Antibody Fv variants against ribosomal protein uL10

The target was uL10, a protein of the large ribosomal subunit of Flavobacterium psychrophilum.

Target sequence: MTREEKSIAIGDLTEKLAGTNILYVADISGLNAETTSNLRRACFKAGIKLEVVKNTLLVKAMEASDKDFGDLPLTLKGNTSIFFADVANGPAKIIKDFRKKSDKPLLKGAFINDEIYIGDNLLDSLVNLKSRDEVIGEIIGLLQSPAKRVIAALLNNAESKGEVAE

Starting antibody Fv: VH: EVQLVESGGGLVQPGGSLRLSCAASGFTFSFARMNWVRQAPGKGLEWVGQIKSKSKPYTTHYAESVKGRFTISRDDSKNSLYLQMNSLKTEDTAVYYCARLARFKPKSEYWGQGTTVTVSS VL: DIVMTQTPLSLSVTPGQPASISCKSSQSLVDEFGRNLLNWVLQKPGQSPQRLIYEVSPRFSGVPDRFSGSGSGTDFTLKISRVEAEDVGVYYCMQYLTLLTFGQGTKLEIK

This is the structural model for those sequences.
């Protein structure tokens, strides 16, 4: 890449980083063409933008960003793809589904609503991560059944820790 | 606007103890690696130690001159950094600064005003 | 373990004349992403350190363009094209590739 091409790529990545509150970085290398096509289709259906990136360019874009990605860039070793999402557990669900039959995608980390998650070992936790809207919907459902008041108390404790907005 | 404000300095005898605090605001403290840096009278800047962020999690590193005597801690819910200094020596006399310097957010270099520690009998 | 060496340790400059400060590290300051993790700070008399330059050459907001940084790897230079009275103080290079290490400082004075 020329210096000008690198500058344009960094600028494009910086804009994408500014426009999202939810991103995952993972290694999707080594998937055959059919599996890669299926992965991209699954992401498209879920409203997730999937891009292969050079680590050095992504690090420079994260440096230029107003967002603070902490130490997430330390995970950027080897082949890296970015999932840009609007739903917190969307990419985690897709990654877990494909992992049933493959060693990839391999999760490196995630930035979700100003929280940083590092390591593939967090994949199951991220699948179970819920948005504020999903938490509110579950509280309403729980309050409509006798057995659900215990769960509502647990959600109130999560809100006091600041994991849920408000 | 980012602020780092040190406090807790004072006069203490050799062998004594002192705890310094640094109150932080204007950035996401839980993501930050935080440093203590000191400057003895008429001398240059000397790194004292570092505490990593929540994601690493909270591992500490110390200059050899303070290992075993100084302990760095933090409370992310209070946006506060601490330096517990035990077994103080006269050569620990210095102005102590807290500082943020991020590898991946290089414009996030911030320094406090410093707090003075004097160790003498 | 990275040792930072500044030269000169003291510099006396006629106002309006250039100044140059060298900083050498015992190891390359280039990280795995190709960045040189070296900053310059100024400590004016009686003040805390203030930021000047990050990653070798970009200036922090409010830093005059008469300050310029250059270099790579182990050899770095801070230049002031025309020294002014307000530039008096001690200049430090610092590395943040592995923990944090400072040069000895260069005291700049006006003659």
């Amino acid at each position: 890449m020329t210096r000008e091409e690198k500058s344009i790529a960094i600028g494009d990545l910086t804009e994408k980083l500014a426009g999202t509150n939810i991103l995952y970085v993972a290694d999707i290398s080594g998937l055959n063409a059919e599996t890669t096509s299926n992965l991209r289709r699954a992401c498209f259906k879920a409203g997730i933008k999937l891009e292969v990136v050079k680590n050095t360019l992504l690090v420079k874009a994260m440096e230029a960003s107003d967002k603070d990605f902490g130490d997430l860039p330390l995970t950027l070793k080897g082949n890296t793809s970015i999932f840009f999402a609007d739903v917190a557990n969307g990419p985690a669900k897709i990654i877990k589904d494909f992992r049933k039959k493959s060693d990839k995608p391999l999760l490196k980390g995630a930035f979700i609503n100003d929280e940083i998650y590092i390591g593939d070992n967090l994949l199951d936790s991220l699948v179970n991560l819920k948005s504020r809207d999903e938490v509110i919907g579950e509280i309403i459902g729980l309050l409509q059944s006798p057995a659900k008041r215990v769960i509502a108390a647990l959600l109130n404790n999560a809100e006091s820790k600041g994991e849920v907005a408000e | 606007e980012v602020q780092l404000v040190e406090s807790g300095g004072g006069l203490v005898q050799p062998g004594g103890s002192l705890r310094l605090s640094c109150a932080a605001s204007g950035f996401t403290f839980s993501f930050a690696r935080m440093n203590w840096v000191r400057q003895a009278p008429g001398k240059g800047l000397e790194w004292v130690g570092q505490i990593k962020s929540k994601s690493k999690p909270y591992t500490t590193h110390y200059a050899e001159s303070v290992k075993g005597r100084f302990t760095i801690s933090r409370d992310d819910s209070k946006n506060s950094l601490y330096l517990q200094m035990n077994s103080l020596k006269t050569e620990d006399t210095a102005v102590y600064y807290c500082a943020r310097l991020a590898r991946f957010k290089p414009k996030s270099e911030y320094w406090g005003q410093g707090t003075t520690v004097t160790v003498s009998s | 373990d990275i040792v930072m060496t500044q030269t000169p340790l003291s510099l006396s400059v006629t106002p309006g004349q250039p100044a140059s400060i060298s900083c050498k590290s015992s190891q390359s300051l280039v990280d795995e992403f190709g960045r040189n993790l070296l900053n310059w700070v100024l400590q004016k008399p009686g003040q805390s350190p203030q930021r000047l330059i990050y990653e070798v050459s970009p200036r922090f907001s409010g830093v005059p363009d008469r300050f310029s940084g250059s270099g790579s790897g182990t050899d770095f230079t801070l230049k002031i094209s025309r020294v002014e009275a307000e530039d008096v103080g001690v200049y430090y290079c610092m590395q943040y590739l592995t923990l944090l290490t400072f040069g000895q400082g260069t005291k700049l004075e006006i003659k």

The site on the target combined a largely helical hydrophobic patch (Val59, Pro73, Leu74, Leu76), a series of acidic residues (Glu63, Asp66, Asp68, Asp71, Asp114) and the strand residues Ile116 and Ile118. Antibody residues are labelled heavy or light, and numbering runs sequentially along each chain, without an antibody numbering scheme. All structures and binding effects described here were computed, and none was measured.

In the starting model, heavy Phe104 and light Phe33 rested on the hydrophobic patch, while heavy Arg33, heavy Arg100 and light Arg35 formed salt bridges with target Asp71, Asp68 and Glu63, respectively. Each round was compared with the parent, the best design up to that point.

Round 1. Heavy Lys105Ser/light Glu55Asn underperformed in silico and was dropped. Heavy Lys105, in CDR-H3, had hydrogen-bonded to the backbone of target Asp66 and lain against Asp68, while light Glu55 sat near the like-charged target Glu63. The variant could not be placed reliably. Losing the lysine may have outweighed any relief of repulsion, but the two mutations were not separated.

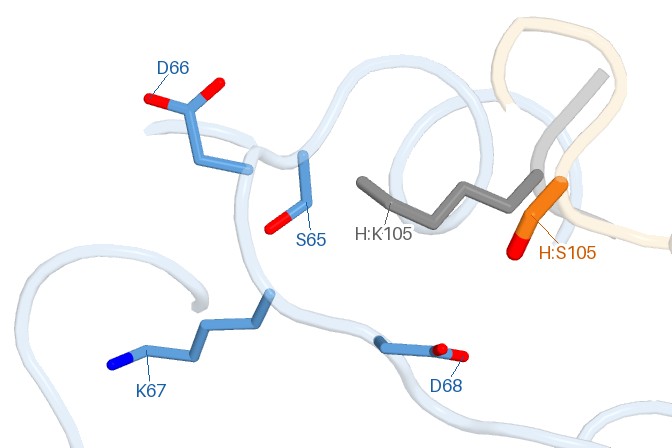
Heavy Lys105Ser is overlaid on the parent's pose, with the old side chain gray, the new one orange and target Ser65, Asp66, Lys67 and Asp68 blue. Only one of the repeated predictions is pictured each time, with dashes for its possible hydrogen bonds; the text counts only contacts that most of the models share.

Round 2. With heavy Pro106Asn, the modelled interface deteriorated, and the parent stayed. This CDR-H3 proline had rested against target Glu63, and the variant gave no dependable pose. Because proline restricts the backbone, its replacement may have loosened the loop as well as altering a contact.

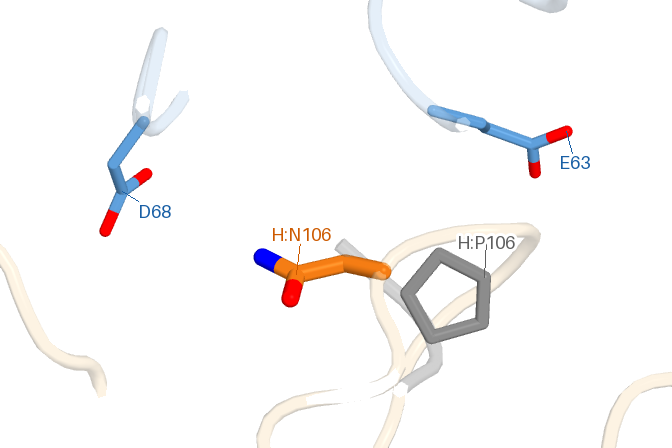
Heavy Pro106Asn is shown on the parent's pose beside target Glu63 and Asp68.

Round 3. Heavy Ser55Thr was predicted to boost binding and was carried forward. In CDR-H2, the serine had only grazed target Asp71 and Ile118, whereas threonine settled against Ile118. Threonine keeps the hydroxyl and adds a methyl group, which probably supplied enough nonpolar surface to meet the isoleucine.

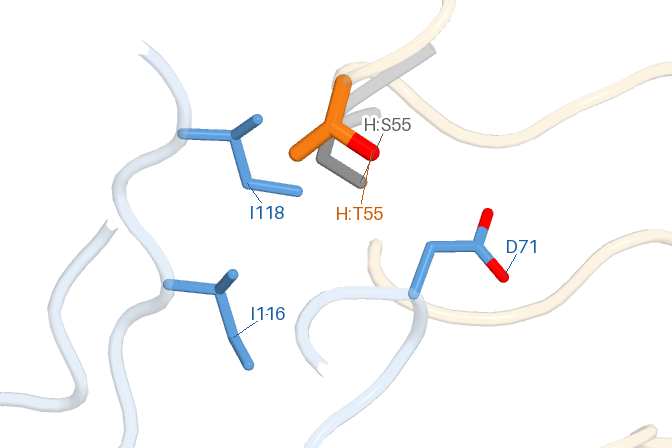
Heavy Ser55Thr is shown with target Asp71, Ile116 and Ile118.

Round 4. Heavy Arg33Lys/Thr55Ile underperformed the parent by a wide margin in silico. Heavy Arg33 had paired with target Asp71, and heavy Thr55 had touched Ile118; the variant's placement was uncertain. Lysine keeps the charge but lacks arginine's broad hydrogen-bonding head, and isoleucine is bulkier than threonine and has no hydroxyl. Either could have been responsible, and neither was kept.

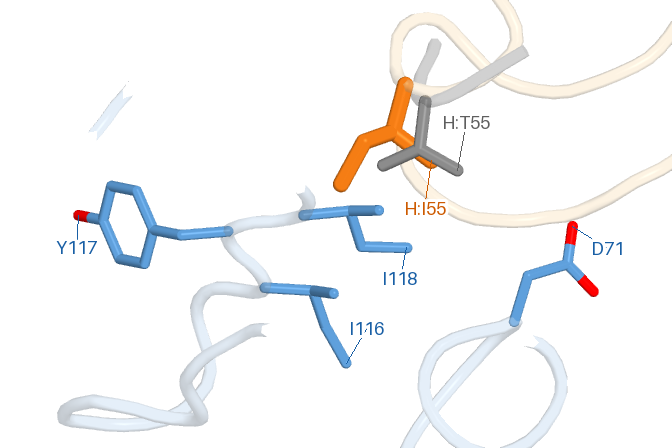
Heavy Thr55Ile is overlaid on the parent's pose near target Asp71, Ile116, Tyr117 and Ile118.

Round 5. The modelled interface deteriorated sharply with light Phe33Val/Glu55Ala, which was discarded. Light Phe33, in CDR-L1, had covered target Val59 and Leu76, and no reliable complex emerged for the variant. Valine was plausibly too short for that patch, though its effect was not isolated. Removing the light-chain acid near target Glu63 did not rescue the pair.

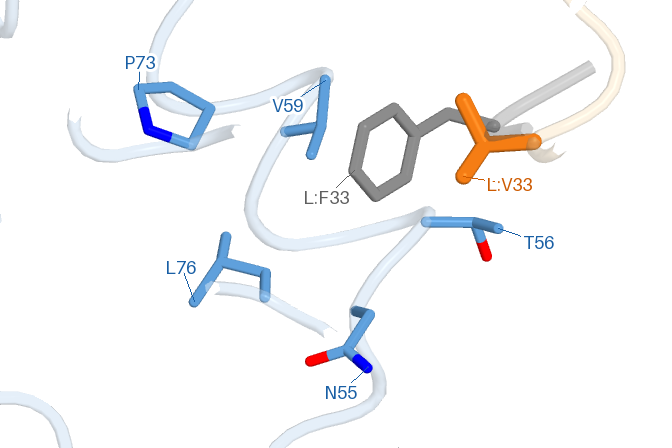
Light Phe33Val is placed on the parent's pose among target Asn55, Val59, Pro73 and Leu76.

Round 6. Light Phe33Met was predicted to diminish binding greatly, leaving the parent in place. The ring's contacts with target Val59 and Leu76 gave way to an uncertain pose. Methionine is hydrophobic and has a similar reach, but it is flexible, which suggested that the patch favored a broad, rigid surface.

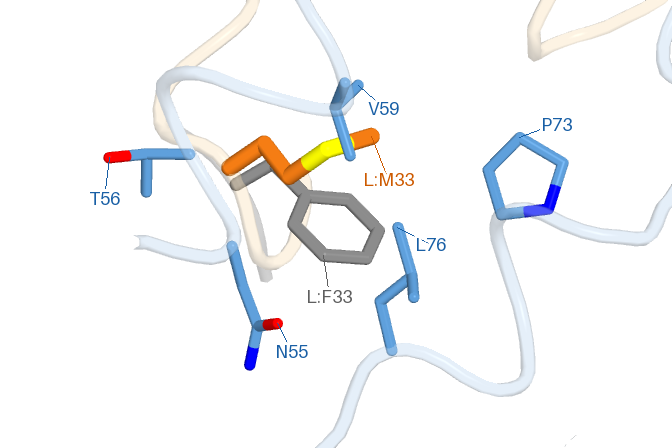
Light Phe33Met is overlaid on the parent's pose with target Asn55, Val59, Pro73 and Leu76.

Round 7. Heavy Thr55Val/Phe104Tyr underperformed severely in silico and was set aside. In the parent, heavy Thr55 met target Ile118, and heavy Phe104 of CDR-H3 lay on Val59, Pro73 and Leu74. The variant had no trustworthy pose. Tyrosine may have pushed a hydroxyl into nonpolar surroundings, but valine removed a hydroxyl at the same time, so the cause remained open.

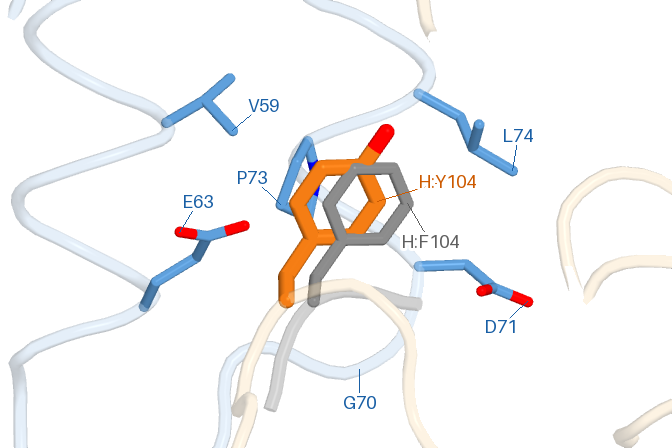
Heavy Phe104Tyr is shown on the parent's pose near target Val59, Asp71, Pro73 and Leu74.

Round 8. Light Phe33Leu made the modelled interface deteriorate markedly and was not retained. Once more, replacing the ring that touched target Val59 and Leu76 left the antibody without a well-defined position. Together with the methionine result, this implied that hydrophobicity alone was insufficient and that phenylalanine's size or flat shape mattered.

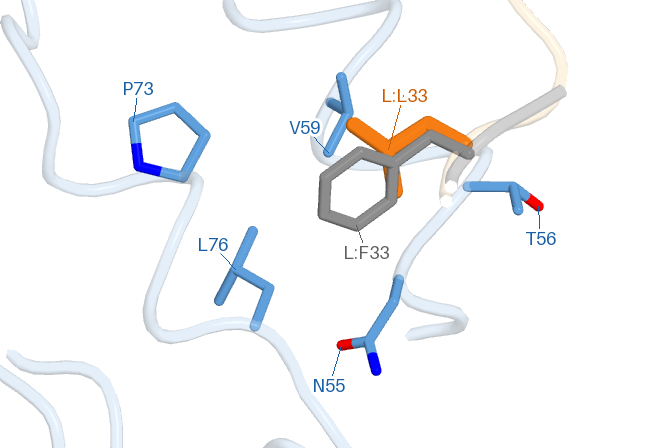
Light Phe33Leu is laid onto the parent's pose beside target Asn55, Val59, Pro73 and Leu76.

Round 9. With heavy Phe31Asn, the modelled interface improved, and the variant became the parent. This CDR-H1 phenylalanine had lain against target Asp68, Gly70, Glu115 and Ile116. Asparagine instead hydrogen-bonded to the backbones of Asp68 and Asp114. A small amide probably suited this polar part of the site better than a ring that could not satisfy its backbone groups.

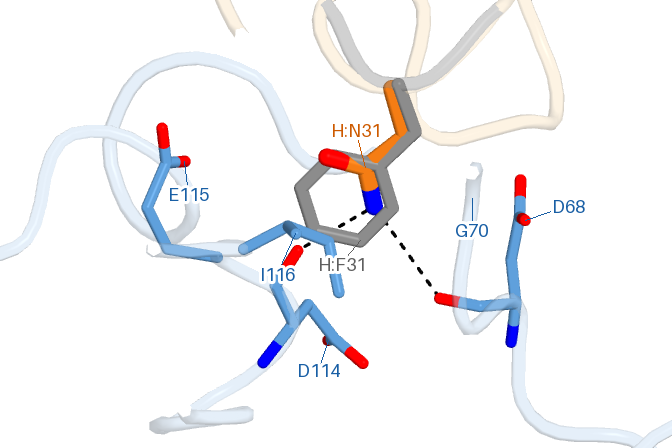
Heavy Phe31Asn is shown with target Asp68, Gly70, Asp114, Glu115 and Ile116, with the old antibody laid onto the new pose.

Round 10. Heavy Phe104Ile was predicted to diminish binding, so phenylalanine stayed. Isoleucine held on to target Pro73 and Leu74 but no longer reached Val59, and neighboring heavy Lys105 lost its packing against Asp68. The smaller, branched side chain apparently could not span the patch.

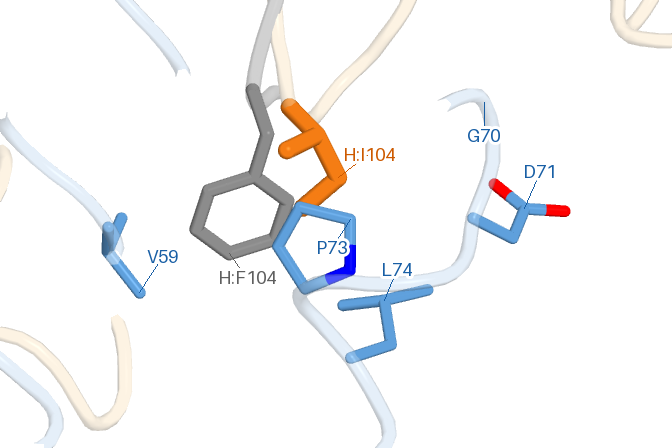
Heavy Phe104Ile is shown among target Val59, Gly70, Asp71, Pro73 and Leu74.

Round 11. Light Arg35Lys performed about as well as the parent in silico and was not adopted. Both side chains formed a salt bridge from CDR-L1 to target Glu63, although lysine lay along Glu63 itself where arginine had touched Val59. The positive charge seemed to matter more here than which residue carried it.

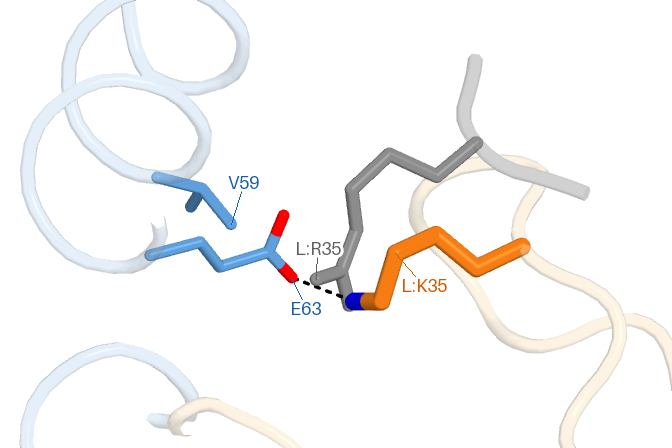
Light Arg35Lys is shown beside target Val59 and Glu63.

Round 12. Heavy Lys54His/Phe104Arg was predicted to diminish binding steeply and was rejected. It replaced the lysine paired with target Glu115 and the ring covering Val59, Pro73 and Leu74, and the resulting pose was unreliable. Burying a charge on that patch would probably be costly, though the mostly neutral histidine may also have forfeited the salt bridge.

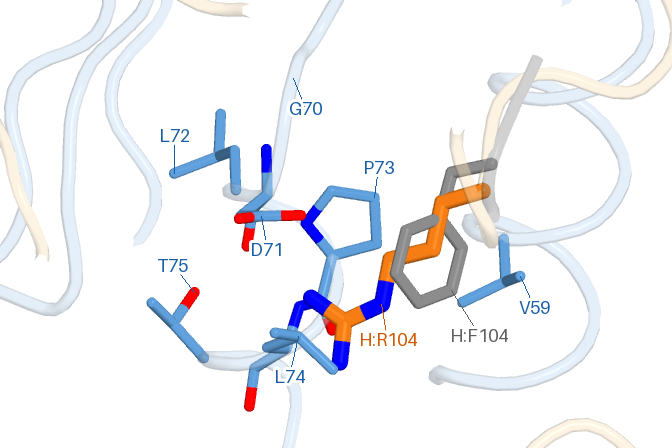
Heavy Phe104Arg is overlaid on the parent's pose near target Val59, Asp71, Pro73 and Leu74.

Round 13. Heavy Lys56Leu/Lys107Arg outperformed the parent in silico, and both mutations were carried forward. In CDR-H2, heavy Lys56 had touched target Asp71; leucine kept that contact and added Leu74. Neither residue at heavy 107 engaged the target consistently. The extra hydrophobic packing was the more visible explanation, but leucine was not tested alone.

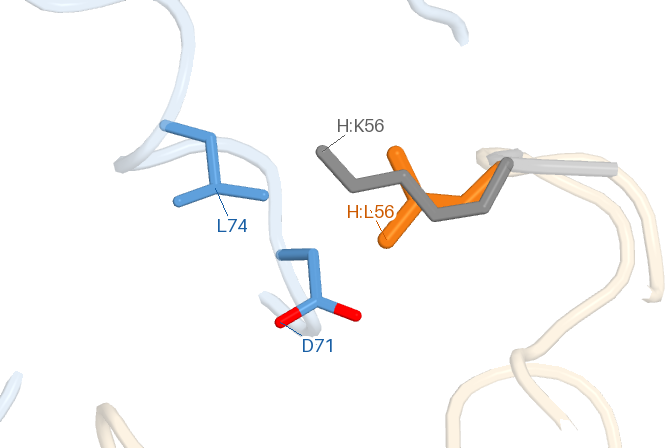
Heavy Lys56Leu is shown with target Asp71 and Leu74, with the old antibody laid onto the new pose.

Round 14. After heavy Pro57Ser/Arg107Pro, the modelled interface deteriorated substantially, and the parent stood. Neither position had a persistent target contact before or after, so contacts did not explain the result. Removing a proline from CDR-H2 or adding one to CDR-H3 may have altered the shapes those loops preferred.

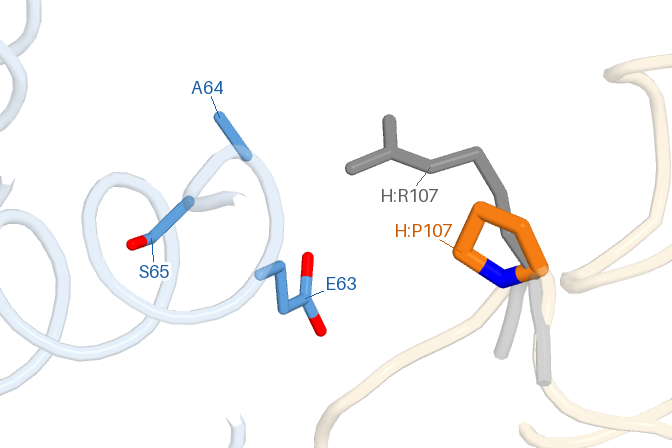
Heavy Arg107Pro is shown with target Glu63, Ala64 and Ser65.

Round 15. Heavy Leu56Trp/Arg100Ser strongly underperformed in silico and was dropped. Tryptophan preserved the contacts with target Asp71 and Leu74 and added a hydrogen bond to Asp71. However, serine gave up the salt bridge from heavy Arg100 to target Asp68, and heavy Asn31 lost its hydrogen bond to the Asp114 backbone. Those losses plausibly dominated, although a cost from tryptophan's bulk could not be excluded.

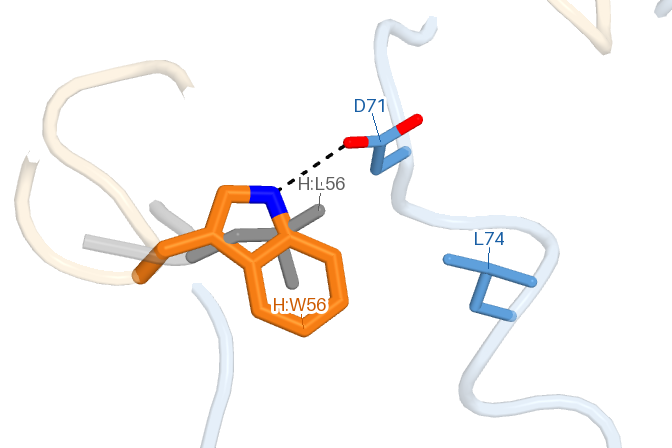
Heavy Leu56Trp is shown beside target Asp71 and Leu74.

Round 16. Heavy Lys54Tyr/Phe104Leu was predicted to diminish binding considerably and was not kept. Tyrosine traded the salt bridge to target Glu115 for packing and a backbone hydrogen bond at Ile116. Leucine, like isoleucine earlier, touched Pro73 and Leu74 but missed Val59. The antibody also shifted: heavy Leu56 left target Leu74, and heavy Lys105 exchanged its Asp66 and Asp68 contacts for a hydrogen bond to the Lys67 backbone. The disturbance could not be assigned to either mutation alone.

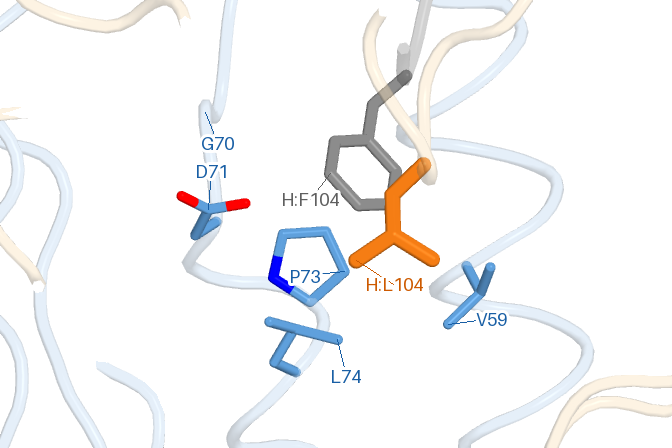
Heavy Phe104Leu is shown among target Val59, Gly70, Asp71, Pro73 and Leu74.

Round 17. Heavy Arg103Pro/light Pro58Asn improved the modelled interface, and both mutations were retained. Heavy Arg103 had only brushed target Leu74, and the proline made similarly faint contact with Glu63. Light position 58 had no lasting contact in either form. The contacts left the gain unexplained; proline may have stiffened CDR-H3 beside heavy Phe104, but the light-chain mutation could also have contributed.

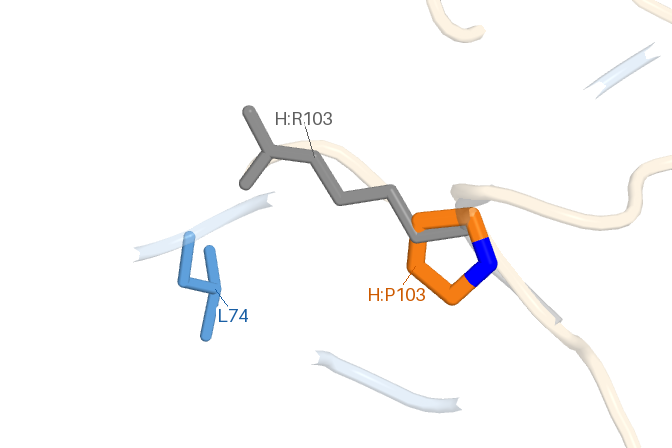
Heavy Arg103Pro is shown with target Leu74.

The design from round 17 was the best overall. It carried heavy Phe31Asn/Ser55Thr/Lys56Leu/Arg103Pro/Lys107Arg and light Pro58Asn, far outperformed the start in silico, and had a confidently predicted interface.

Final antibody Fv: VH: EVQLVESGGGLVQPGGSLRLSCAASGFTFSNARMNWVRQAPGKGLEWVGQIKSKTLPYTTHYAESVKGRFTISRDDSKNSLYLQMNSLKTEDTAVYYCARLAPFKPRSEYWGQGTTVTVSS VL: DIVMTQTPLSLSVTPGQPASISCKSSQSLVDEFGRNLLNWVLQKPGQSPQRLIYEVSNRFSGVPDRFSGSGSGTDFTLKISRVEAEDVGVYYCMQYLTLLTFGQGTKLEIK

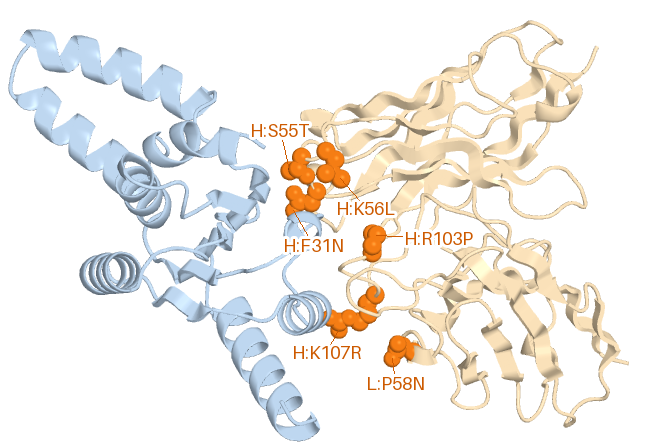
The whole final complex is shown with the target pale blue, the antibody pale orange and the side chains that differ from the start as orange spheres.

The predictions favored two phenylalanines on the target's hydrophobic patch: heavy Phe104 across Val59, Pro73 and Leu74, and light Phe33 against Asn55, Thr56, Val59 and Leu76. Alongside them, the preferred designs had modest packing groups in CDR-H2, with heavy Thr55 on target Ile116 and Ile118 and heavy Leu56 on Asp71 and Leu74.

For the acidic and polar parts of the site, the models favored positive charges and hydrogen-bonding groups. Heavy Arg33 paired with target Asp71, heavy Arg100 with Asp68, and light Arg35 with Glu63, where lysine served about equally. The target backbone also offered partners: Asp68 and Asp114 for the small amide of heavy Asn31, Ser65 and Asp66 for heavy Lys105, and, in the final model, Glu63 and Ala64 for heavy Arg107.

The predictions argued most directly against nonaromatic replacements for either phenylalanine, against exchanging heavy Pro106 for asparagine, and against phenylalanine at heavy 31. Tyrosine at heavy 104, larger or purely nonpolar residues at heavy 55, proline at heavy 107, and loss of heavy Arg33, Lys54, Pro57, Arg100 or Lys105 were disfavored only within paired mutations, so those cautions were less certain. Light Glu55 remained near the like-charged target Glu63, but its removal was never tested alone. Overall, the models preferred aromatic rings on the hydrophobic patch, basic side chains facing the acids, and polar groups where the target's backbone was exposed.